Q: What is the target, and where does the binder sit on it?

A: The target is a bacterial CoA pyrophosphatase. Its site consists mostly of strands and loops, with nonpolar patches, exposed backbone and several charged side chains. The binder is a helical minibinder of 85 residues. Every structure described here, and every gain, loss or tie in binding, is a computational estimate rather than a measurement.

Q: Here is the target sequence: MPVSCPHHTSSASGRVPYSPNGESPLPGRGPQPTLVPVPLQLDQIRQRLAAHQPLTIDDPSSPKRAAVSVILRDPGAGEGPEVLLMRRATNPRDPWSGHMSFPGGRQDPGDIDLDATARRETLEEVGLDLSLHGAALGRLDDLEAIARAQRVGMVIRPFVFEVPRDTAFRTNYEVAELVWAPLPPMFTGEADTTHEYQLGGGRLALPAYDVRGHVVWGLTHQMLGSFFRLLR

And here is the starting binder, our first working design: MSDEEFLKEYVKALIKTMKEDYGDDREKVREFIKSKLNLSEESLDKLNDFIMKLIKSDEATEKLVENDPETTDVMFTFLLQLMLR

Here is the predicted structure of the unmutated complex.
Amino acid sequence: MPVSCPHHTSSASGRVPYSPNGESPLPGRGPQPTLVPVPLQLDQIRQRLAAHQPLTIDDPSSPKRAAVSVILRDPGAGEGPEVLLMRRATNPRDPWSGHMSFPGGRQDPGDIDLDATARRETLEEVGLDLSLHGAALGRLDDLEAIARAQRVGMVIRPFVFEVPRDTAFRTNYEVAELVWAPLPPMFTGEADTTHEYQLGGGRLALPAYDVRGHVVWGLTHQMLGSFFRLLR
Amino acid sequence: MSDEEFLKEYVKALIKTMKEDYGDDREKVREFIKSKLNLSEESLDKLNDFIMKLIKSDEATEKLVENDPETTDVMFTFLLQLMLR
């Protein structure tokens, strides 16, 4: 046996199970095995999405439907999967101006379905033809916000794709920057931060992720949180 | 309807829905926000105060959406998150 590393002094030749850990303080050192969680991997994501039956909201009376593309890659070298985010160009008439978001947008009359919407918007915004370069992995749950007083709803359908590590992009004027955001720090909570906003003379601290110096908050943060809950 | 016009109308509709659900009951609104957002107690109270101002005054809501696009965008994000299923 080439390995002489101790697995901690737990298990003898009997059937001694792993010796669970003591509690909080470790005054001596009776070292206990360190349980290292398996790092998030794209194979796990594929398996969870393949088994997922997404919440689907097909209310034909909803006038606003949108789709986004959750585009993943494996960057190699054991780094864990990354998701494509874009920073939208600053535009005073765009309510998402300057936010970090997934590629996507509203359904057009020519789109046969919301999958077509996601693919069309991705091609327009970042020059990526998902039919040629992407593999569909599945969907996340639909997001719906209903303003019952006005009987108005908005549905957003996230589609998940995988692309090759070396996929090329060509952005349009709506995109200020593309970022491959590492999923593991967001998944573990290591990337947790706050986004501060001045409101009425006070300061709010909103939940966010900090990924490579970009602050991801709002709807994108919420969708990533829902994605991570599916993976746990 | 333009994206800007949609956002304005949607913010007004979401505030009206909260008023219909909770009325002027500040504590019910507070507990709703707390159930949906992970905010510090200080931030929760500040957001609740701002939302209550909008619930209590259609004029304040109208002024917000017409005159303060940065705050309107942030409020849209909050209200959308609060109303998600």
């Amino acid at each position: 046996m080439p390995v002489s590393c101790p697995h901690h002094t737990s298990s003898a030749s009997g059937r001694v199970p792993y010796s669970p850990n003591g509690e909080s303080p470790l005054p001596g050192r009776g070292p206990q095995p360190t349980l290292v969680p398996v790092p998030l991997q794209l194979d796990q994501i594929r398996q969870r999405l393949a088994a997922h039956q997404p919440l689907t909201i097909d209310d034909p009376s909803s006038p606003k439907r949108a789709a986004v593309s959750v585009i993943l890659r494996d960057p190699g070298a054991g780094e864990g999967p990354e998701v494509l985010l874009m920073r939208r160009a600053t535009n005073p008439r765009d309510p998402w101006s300057g936010h970090m978001s997934f590629p996507g947008g509203r359904q057009d009359p020519g789109d046969i379905d919301l999958d077509a919407t996601a693919r069309r918007e991705t091609l327009e915004e970042v020059g990526l033809d998902l039919s040629l370069h992407g593999a569909a992995l599945g969907r996340l749950d639909d997001l719906e916000a209903i303003a019952r007083a006005q009987r108005v709803g908005m549905v957003i359908r996230p589609f998940v794709f995988e692309v090759p590590r070396d996929t090329a992009f060509r952005t349009n004027y709506e995109v200020a920057e593309l970022v491959w955001a590492p999923l593991p720090p967001m998944f573990t909570g290591e990337a947790d931060t706050t986004h501060e906003y001045q409101l009425g003379g006070g300061r709010l601290a909103l939940p966010a992720y900090d990924v490579r110096g970009h602050v991801v908050w709002g709807l994108t943060h919420q969708m990533l949180g829902s994605f991570f809950r599916l993976l746990r | 309807m333009s994206d800007e016009e949609f956002l304005k109308e949607y913010v007004k509709a979401l505030i009206k829905t909260m008023k219909e659900d909770y009325g002027d009951d500040r504590e019910k609104v507070r507990e709703f926000i707390k159930s949906k957002l992970n905010l510090s107690e200080e931030s929760l109270d500040k957001l609740n105060d701002f939302i209550m101002k909008l619930i209590k005054s259609d004029e304040a809501t109208e002024k917000l959406v017409e005159n303060d696009p940065e705050t309107t965008d942030v409020m849209f994000t909050f209200l959308l998150q609060l109303m998600l299923r």

Round one is E4D/E70Q. Is its predicted binding stronger or weaker?

A: Neither; it is about equal, so the working design stays. In the binder's first helix, shortening Glu4 to aspartate removes a glancing contact with target Arg93. In helix 5, the neutral Gln70 gains an equally faint one with target Tyr197.

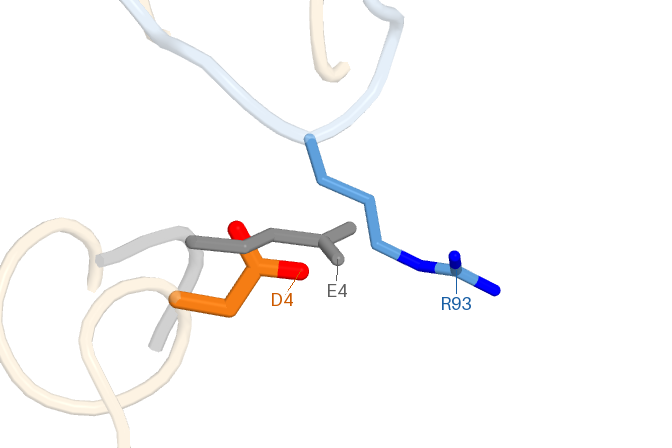
E4D beside target Arg93, with the old side chain gray, the new one orange and target residues blue. Here and below, any dashes link polar atoms that lie close in one sampled model; the text follows the consensus of the predictions, so the two can differ.

Q: Rank T17W against the working design: which is predicted to bind more strongly?

A: Neither; they look equivalent, and Thr17 stays. This helix 1 threonine hydrogen-bonds to the backbone of target Arg148 and Ala149, whereas tryptophan only grazes target Gln150. Binder Asp21 also loses its salt bridge to target Arg148. New packing by binder Ala13, Phe50 and Met83 may compensate.

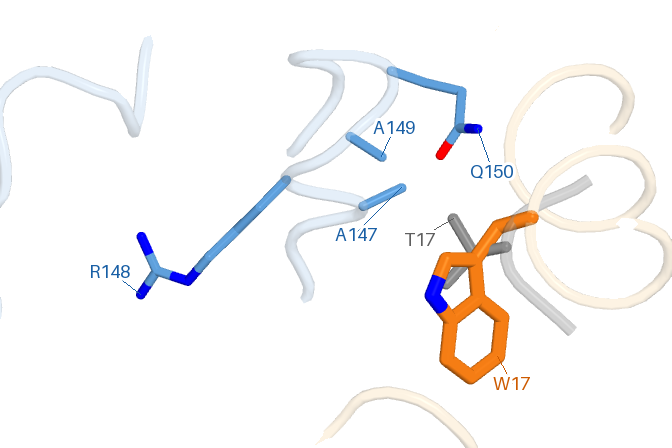
T17W beside the target stretch from Ala147 to Gln150.

Q: Would F78V likely compromise the binder's hold on the target?

A: Unlikely; the hold is predicted to tighten greatly, and this becomes the working design. In helix 5, Phe78 lies against target Leu204 and Leu206, while valine reaches only Leu206. However, binder Tyr10, Leu39 and Thr71 gain contacts with target Gly153, Pro207 and Tyr197, respectively. The smaller nonpolar side chain may let the surrounding surfaces fit together better.

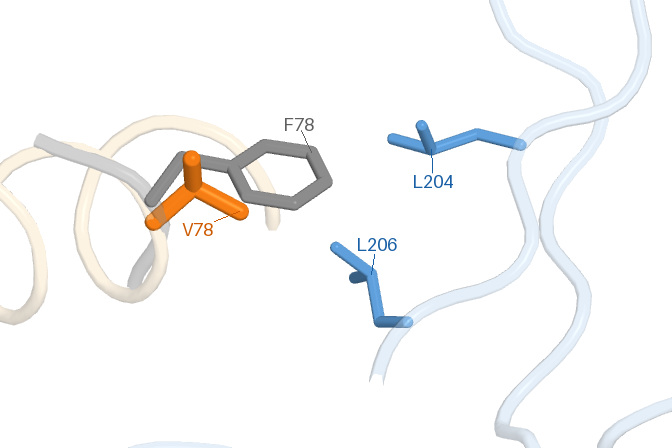
F78V with target Leu204 and Leu206.

Q: Pick the word for binding with T77P: stronger or weaker?

A: Weaker, by a large predicted margin, so Thr77 stays. This helix 5 threonine rests against target Trp217 and Gly218; proline meets target Trp96, His99 and Trp217. Further off, binder Tyr10 loses its hydrogen bond to the backbone of target Ala145. Proline lacks the amide hydrogen that helices rely on, so it may distort this central helix.

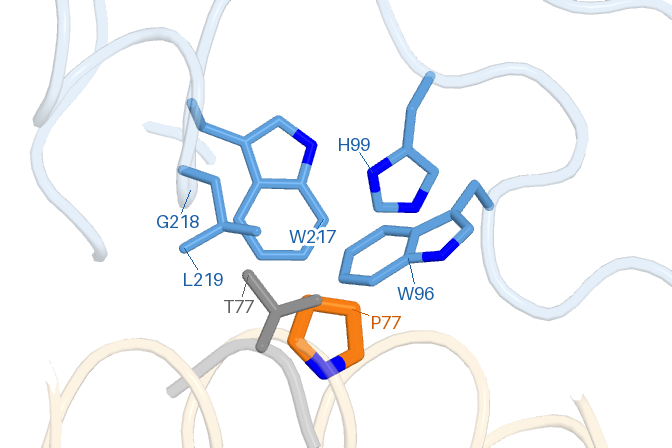
T77P among target Trp96, His99, Trp217 and Gly218.

Q: Which should bind more strongly, F50W/M83W or the working design?

A: The working design is predicted to, and it is kept. In helix 3, Trp50 contacts target Leu199 as phenylalanine does. Binder Met83 only brushes target Glu144 and Ala145, whereas Trp83 leans on target Ile146 and hydrogen-bonds to its backbone. Binder Tyr10 loses touch with target Met154. The extra bulk may disturb the fit, but neither mutation can be blamed alone.

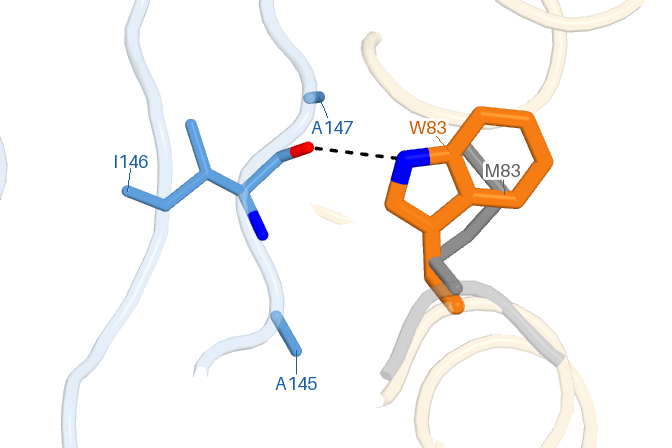
M83W with target Ala145, Ile146 and Ala147.

Q: Is F50I likely to loosen the hold?

A: Yes, the predicted hold weakens, so Phe50 stays. Isoleucine still meets target Leu199, while binder Phe6 and Tyr10 lose packing against target Val152 and Ala145, and helix 5 gains some elsewhere. Taken with the tryptophan variant, this suggests that phenylalanine's size and shape matter here beyond being nonpolar.

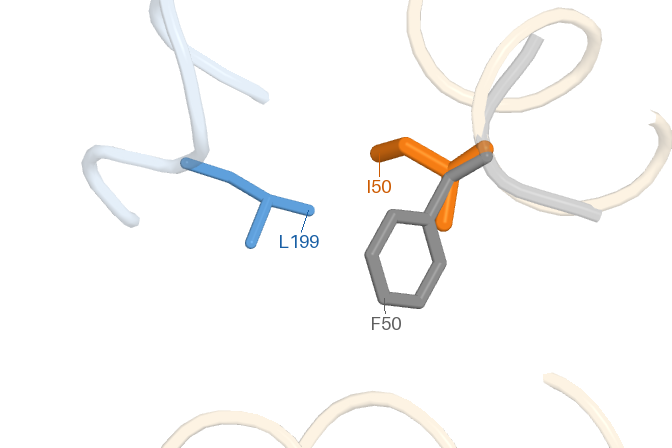
F50I next to target Leu199.

Q: Does V74F make binding stronger or weaker?

A: Neither; the prediction is about equal, and Val74 stays. In helix 5, valine touches target Tyr197 and Trp217, and phenylalanine adds target Leu199, Leu204 and Leu206. But binder Glu70 loses its packing against target Tyr197, and binder Thr71 loses a backbone hydrogen bond to it, which may cancel the benefit.

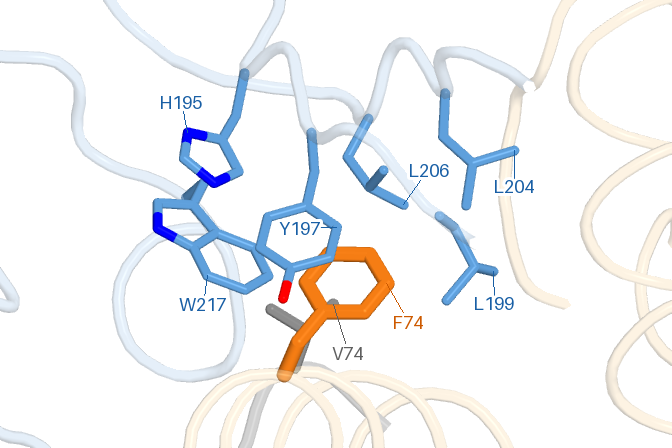
V74F among target Tyr197, Leu199, Leu204, Leu206 and Trp217.

Q: How does L7A rank against the working design?

A: The variant appears stronger in the predictions and becomes the working design. Both leucine and alanine sit against target Pro95, but with alanine, binder Asp3 reaches that proline too, and binder Ala13 meets target Val152. A small, helix-friendly residue may let helix 1 settle closer, even though this puts Asp3 near the like-charged target Asp94.

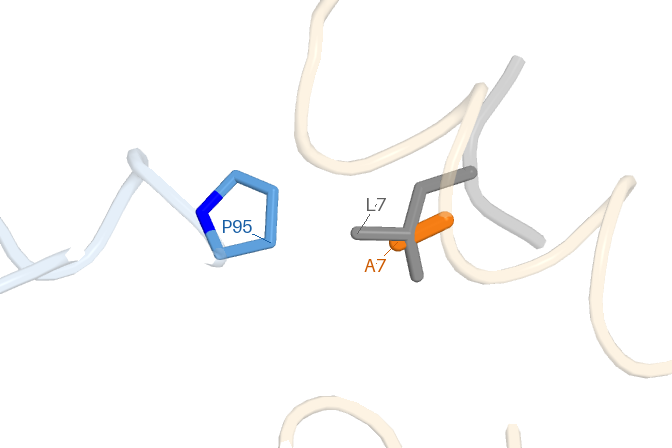
L7A next to target Pro95.

Q: Would T71F/T77N compromise the hold?

A: Yes, severely according to the prediction, so neither is kept. In helix 5, Thr71 hydrogen-bonds to target Tyr197, which phenylalanine merely skims. Binder Thr77 nestles among target Trp96, His99, Trp217 and Gly218, and the more polar asparagine retains only Trp217. Either loss could matter, and this round cannot separate them.

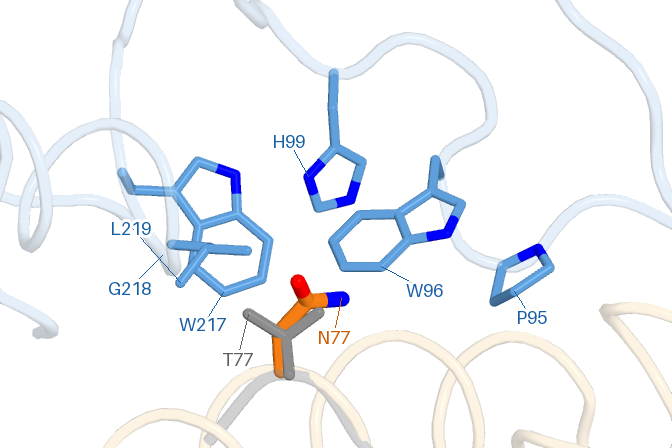
T77N with target Trp96, His99, Trp217 and Gly218.

Q: Stronger or weaker for E4R/E20F?

A: Neither; computed binding is about equal, and the working design stands. Binder Glu4 forms a salt bridge with target Arg93, while arginine hydrogen-bonds to that loop's backbone, from Pro92 to Asp94. Further along helix 1, Glu20 grazes target Ala149 and phenylalanine finds no lasting partner. The new hydrogen bonds may only offset lost salt bridges, including that of binder Asp21.

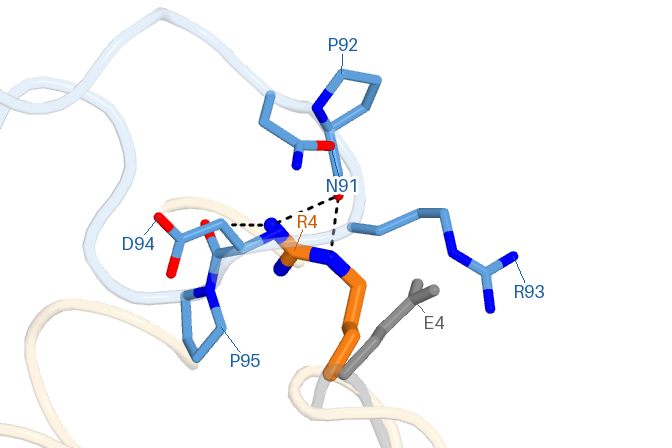
E4R beside the target stretch from Asn91 to Pro95.

Q: Between F6E/D73R and the working design, which binds more strongly?

A: They look equivalent as modelled, so nothing changes. Binder Phe6 lies against target Lys64, Val152 and Gly153. Glutamate keeps Lys64 and forms a salt bridge with target Arg106, apparently a fair trade in this positively charged corner. Binder position 73 touches target Pro95 with either charge.

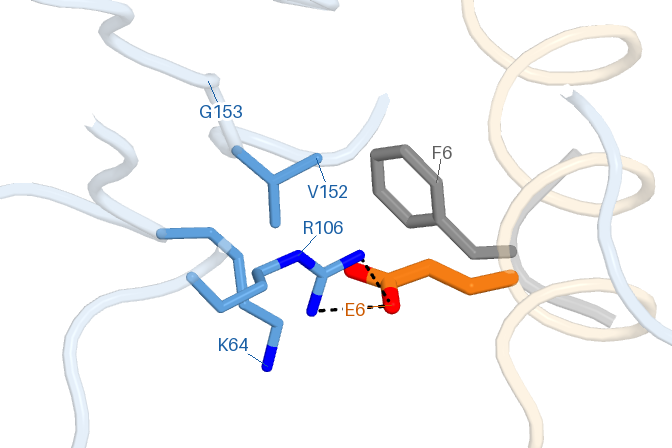
F6E with target Lys64, Arg106, Val152 and Gly153.

Q: Is the hold likely to suffer with L47A?

A: Yes, a large loss is predicted, and Leu47 stays. This helix 3 leucine presses against target Leu204, which alanine can hardly reach. No other contacts change, which suggests that covering this nonpolar spot matters in itself.

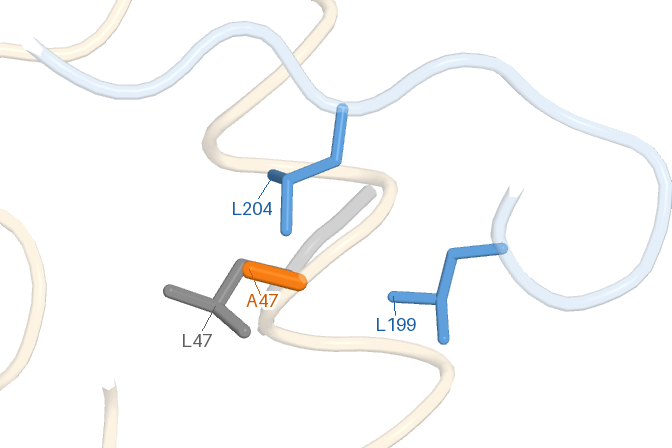
L47A with target Leu199 and Leu204.

Q: Which word fits binding with L14S/K46V: stronger or weaker?

A: Stronger, by prediction, and both mutations enter the working design. In helix 1, position 14 only skims target Ala147 as either leucine or serine. In helix 3, Lys46 touches target Gly202, while valine also reaches target Leu199 and Arg203. Binder Met75 now meets that leucine too. Better nonpolar packing is a plausible cause, though neither mutation is tested alone.

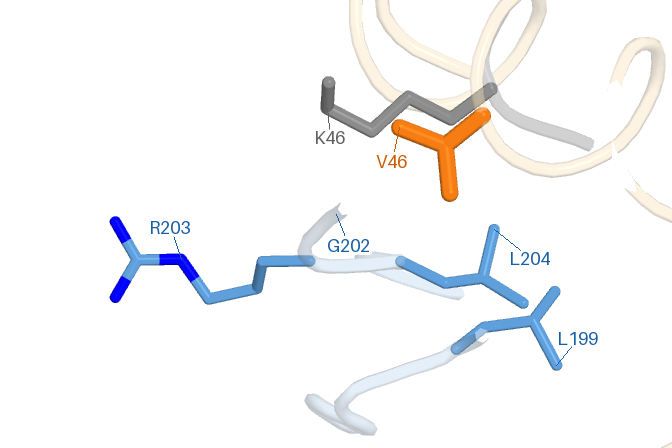
K46V with target Leu199, Gly202, Arg203 and Leu204.

Q: Where does E70R rank beside the working design?

A: About level in predicted binding, so Glu70 stays. Both side chains lie against target Tyr197, which suggests that this contact depends little on charge.

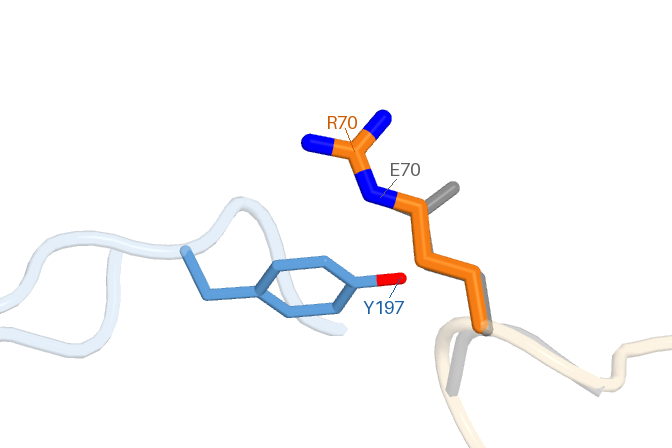
E70R next to target Tyr197.

Q: Would E20V weaken the hold?

A: Unlikely; the hold is expected to stay the same, and Glu20 remains. Its faint contacts with target Arg148 and Ala149 vanish with valine, and binder Lys16 parts from that alanine. These contacts seem to contribute little.

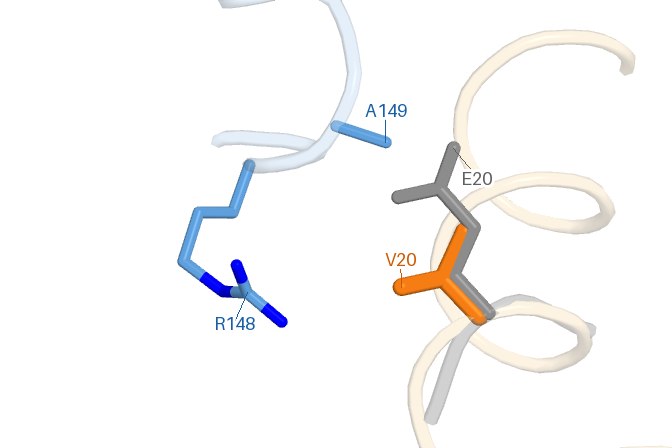
E20V near target Arg148 and Ala149.

Q: Is binding stronger or weaker with N38V?

A: Neither; it is computed to be about equal, so Asn38 stays. This binder loop position lies at the fringe of the site, where either side chain only brushes target Pro207.

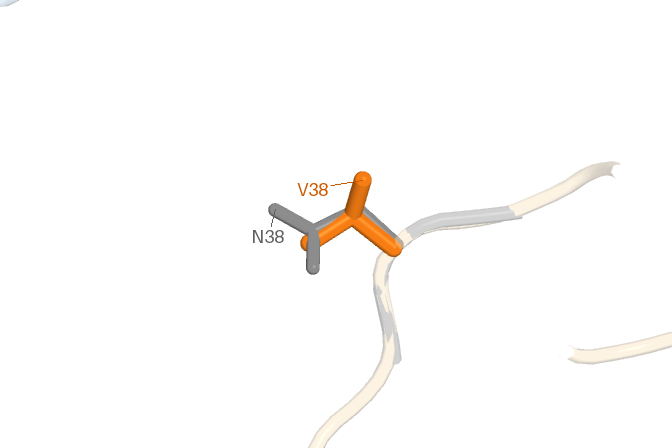
N38V, with no target residue close enough to be drawn.

Q: Rank T17E against the working design: which binds more strongly?

A: Neither; the predictions look equivalent, and Thr17 stays. Glutamate preserves the hydrogen bonds to the backbone of target Arg148 and Ala149, and its packing shifts from target Arg148 to Ala147. Binder Asp21 again loses its salt bridge without evident cost.

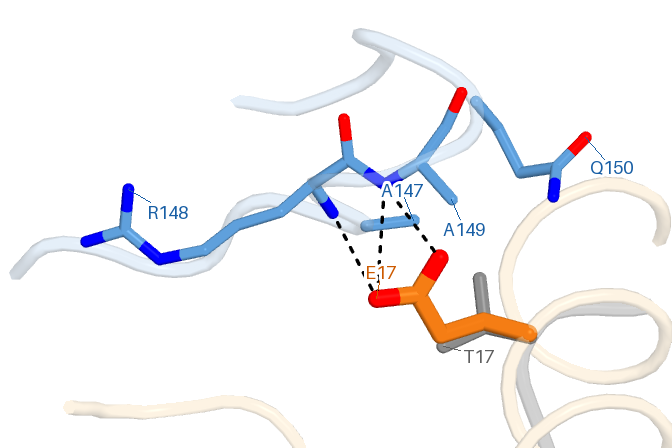
T17E with target Ala147, Arg148, Ala149 and Gln150.

Q: Which design comes out best overall?

A: The one carrying L7A/L14S/K46V/F78V, which is predicted to bind far more strongly than the start and has a confidently modelled interface. Its sequence is: MSDEEFAKEYVKASIKTMKEDYGDDREKVREFIKSKLNLSEESLDVLNDFIMKLIKSDEATEKLVENDPETTDVMFTVLLQLMLR

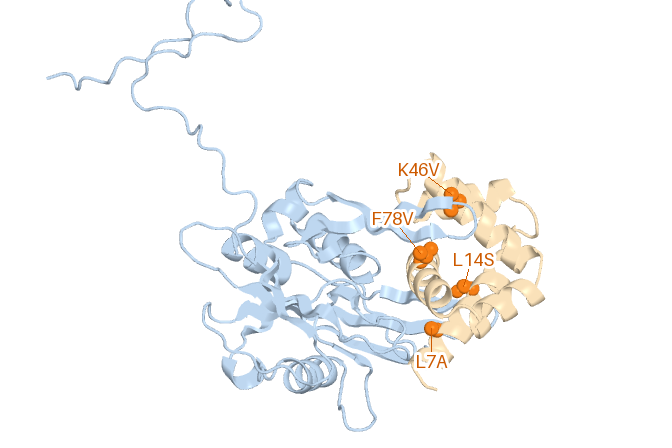
The final complex, with the target pale blue, the binder pale orange and side chains that differ from the start as orange spheres.

Q: What does this target want from a binder?

A: The predictions favor well-sized nonpolar side chains over target Leu199, Leu204 and Leu206. On the binder, that means leucine at 47, phenylalanine at 50 and a compact valine at 78. Valine at 46 is favored too, at least together with serine at 14, and alanine suits position 7 opposite target Pro95.

They also favor keeping binder Thr77 against target Trp217 and Gly218, and possibly Thr71 for its hydrogen bonds to target Tyr197. Binder Tyr10, Ser43, Gln81 and Arg85 hydrogen-bond to the target's backbone in the model, although no round tests them.

The changes to avoid are proline at binder position 77, the Phe71/Asn77 pair, alanine at 47, isoleucine at 50, and paired tryptophans at 50 and 83. The mutations tried at binder positions 4, 6, 17, 20, 38, 70, 73 and 74 make little predicted difference. Overall, the predictions favor a close fit over added bulk or rearranged charges.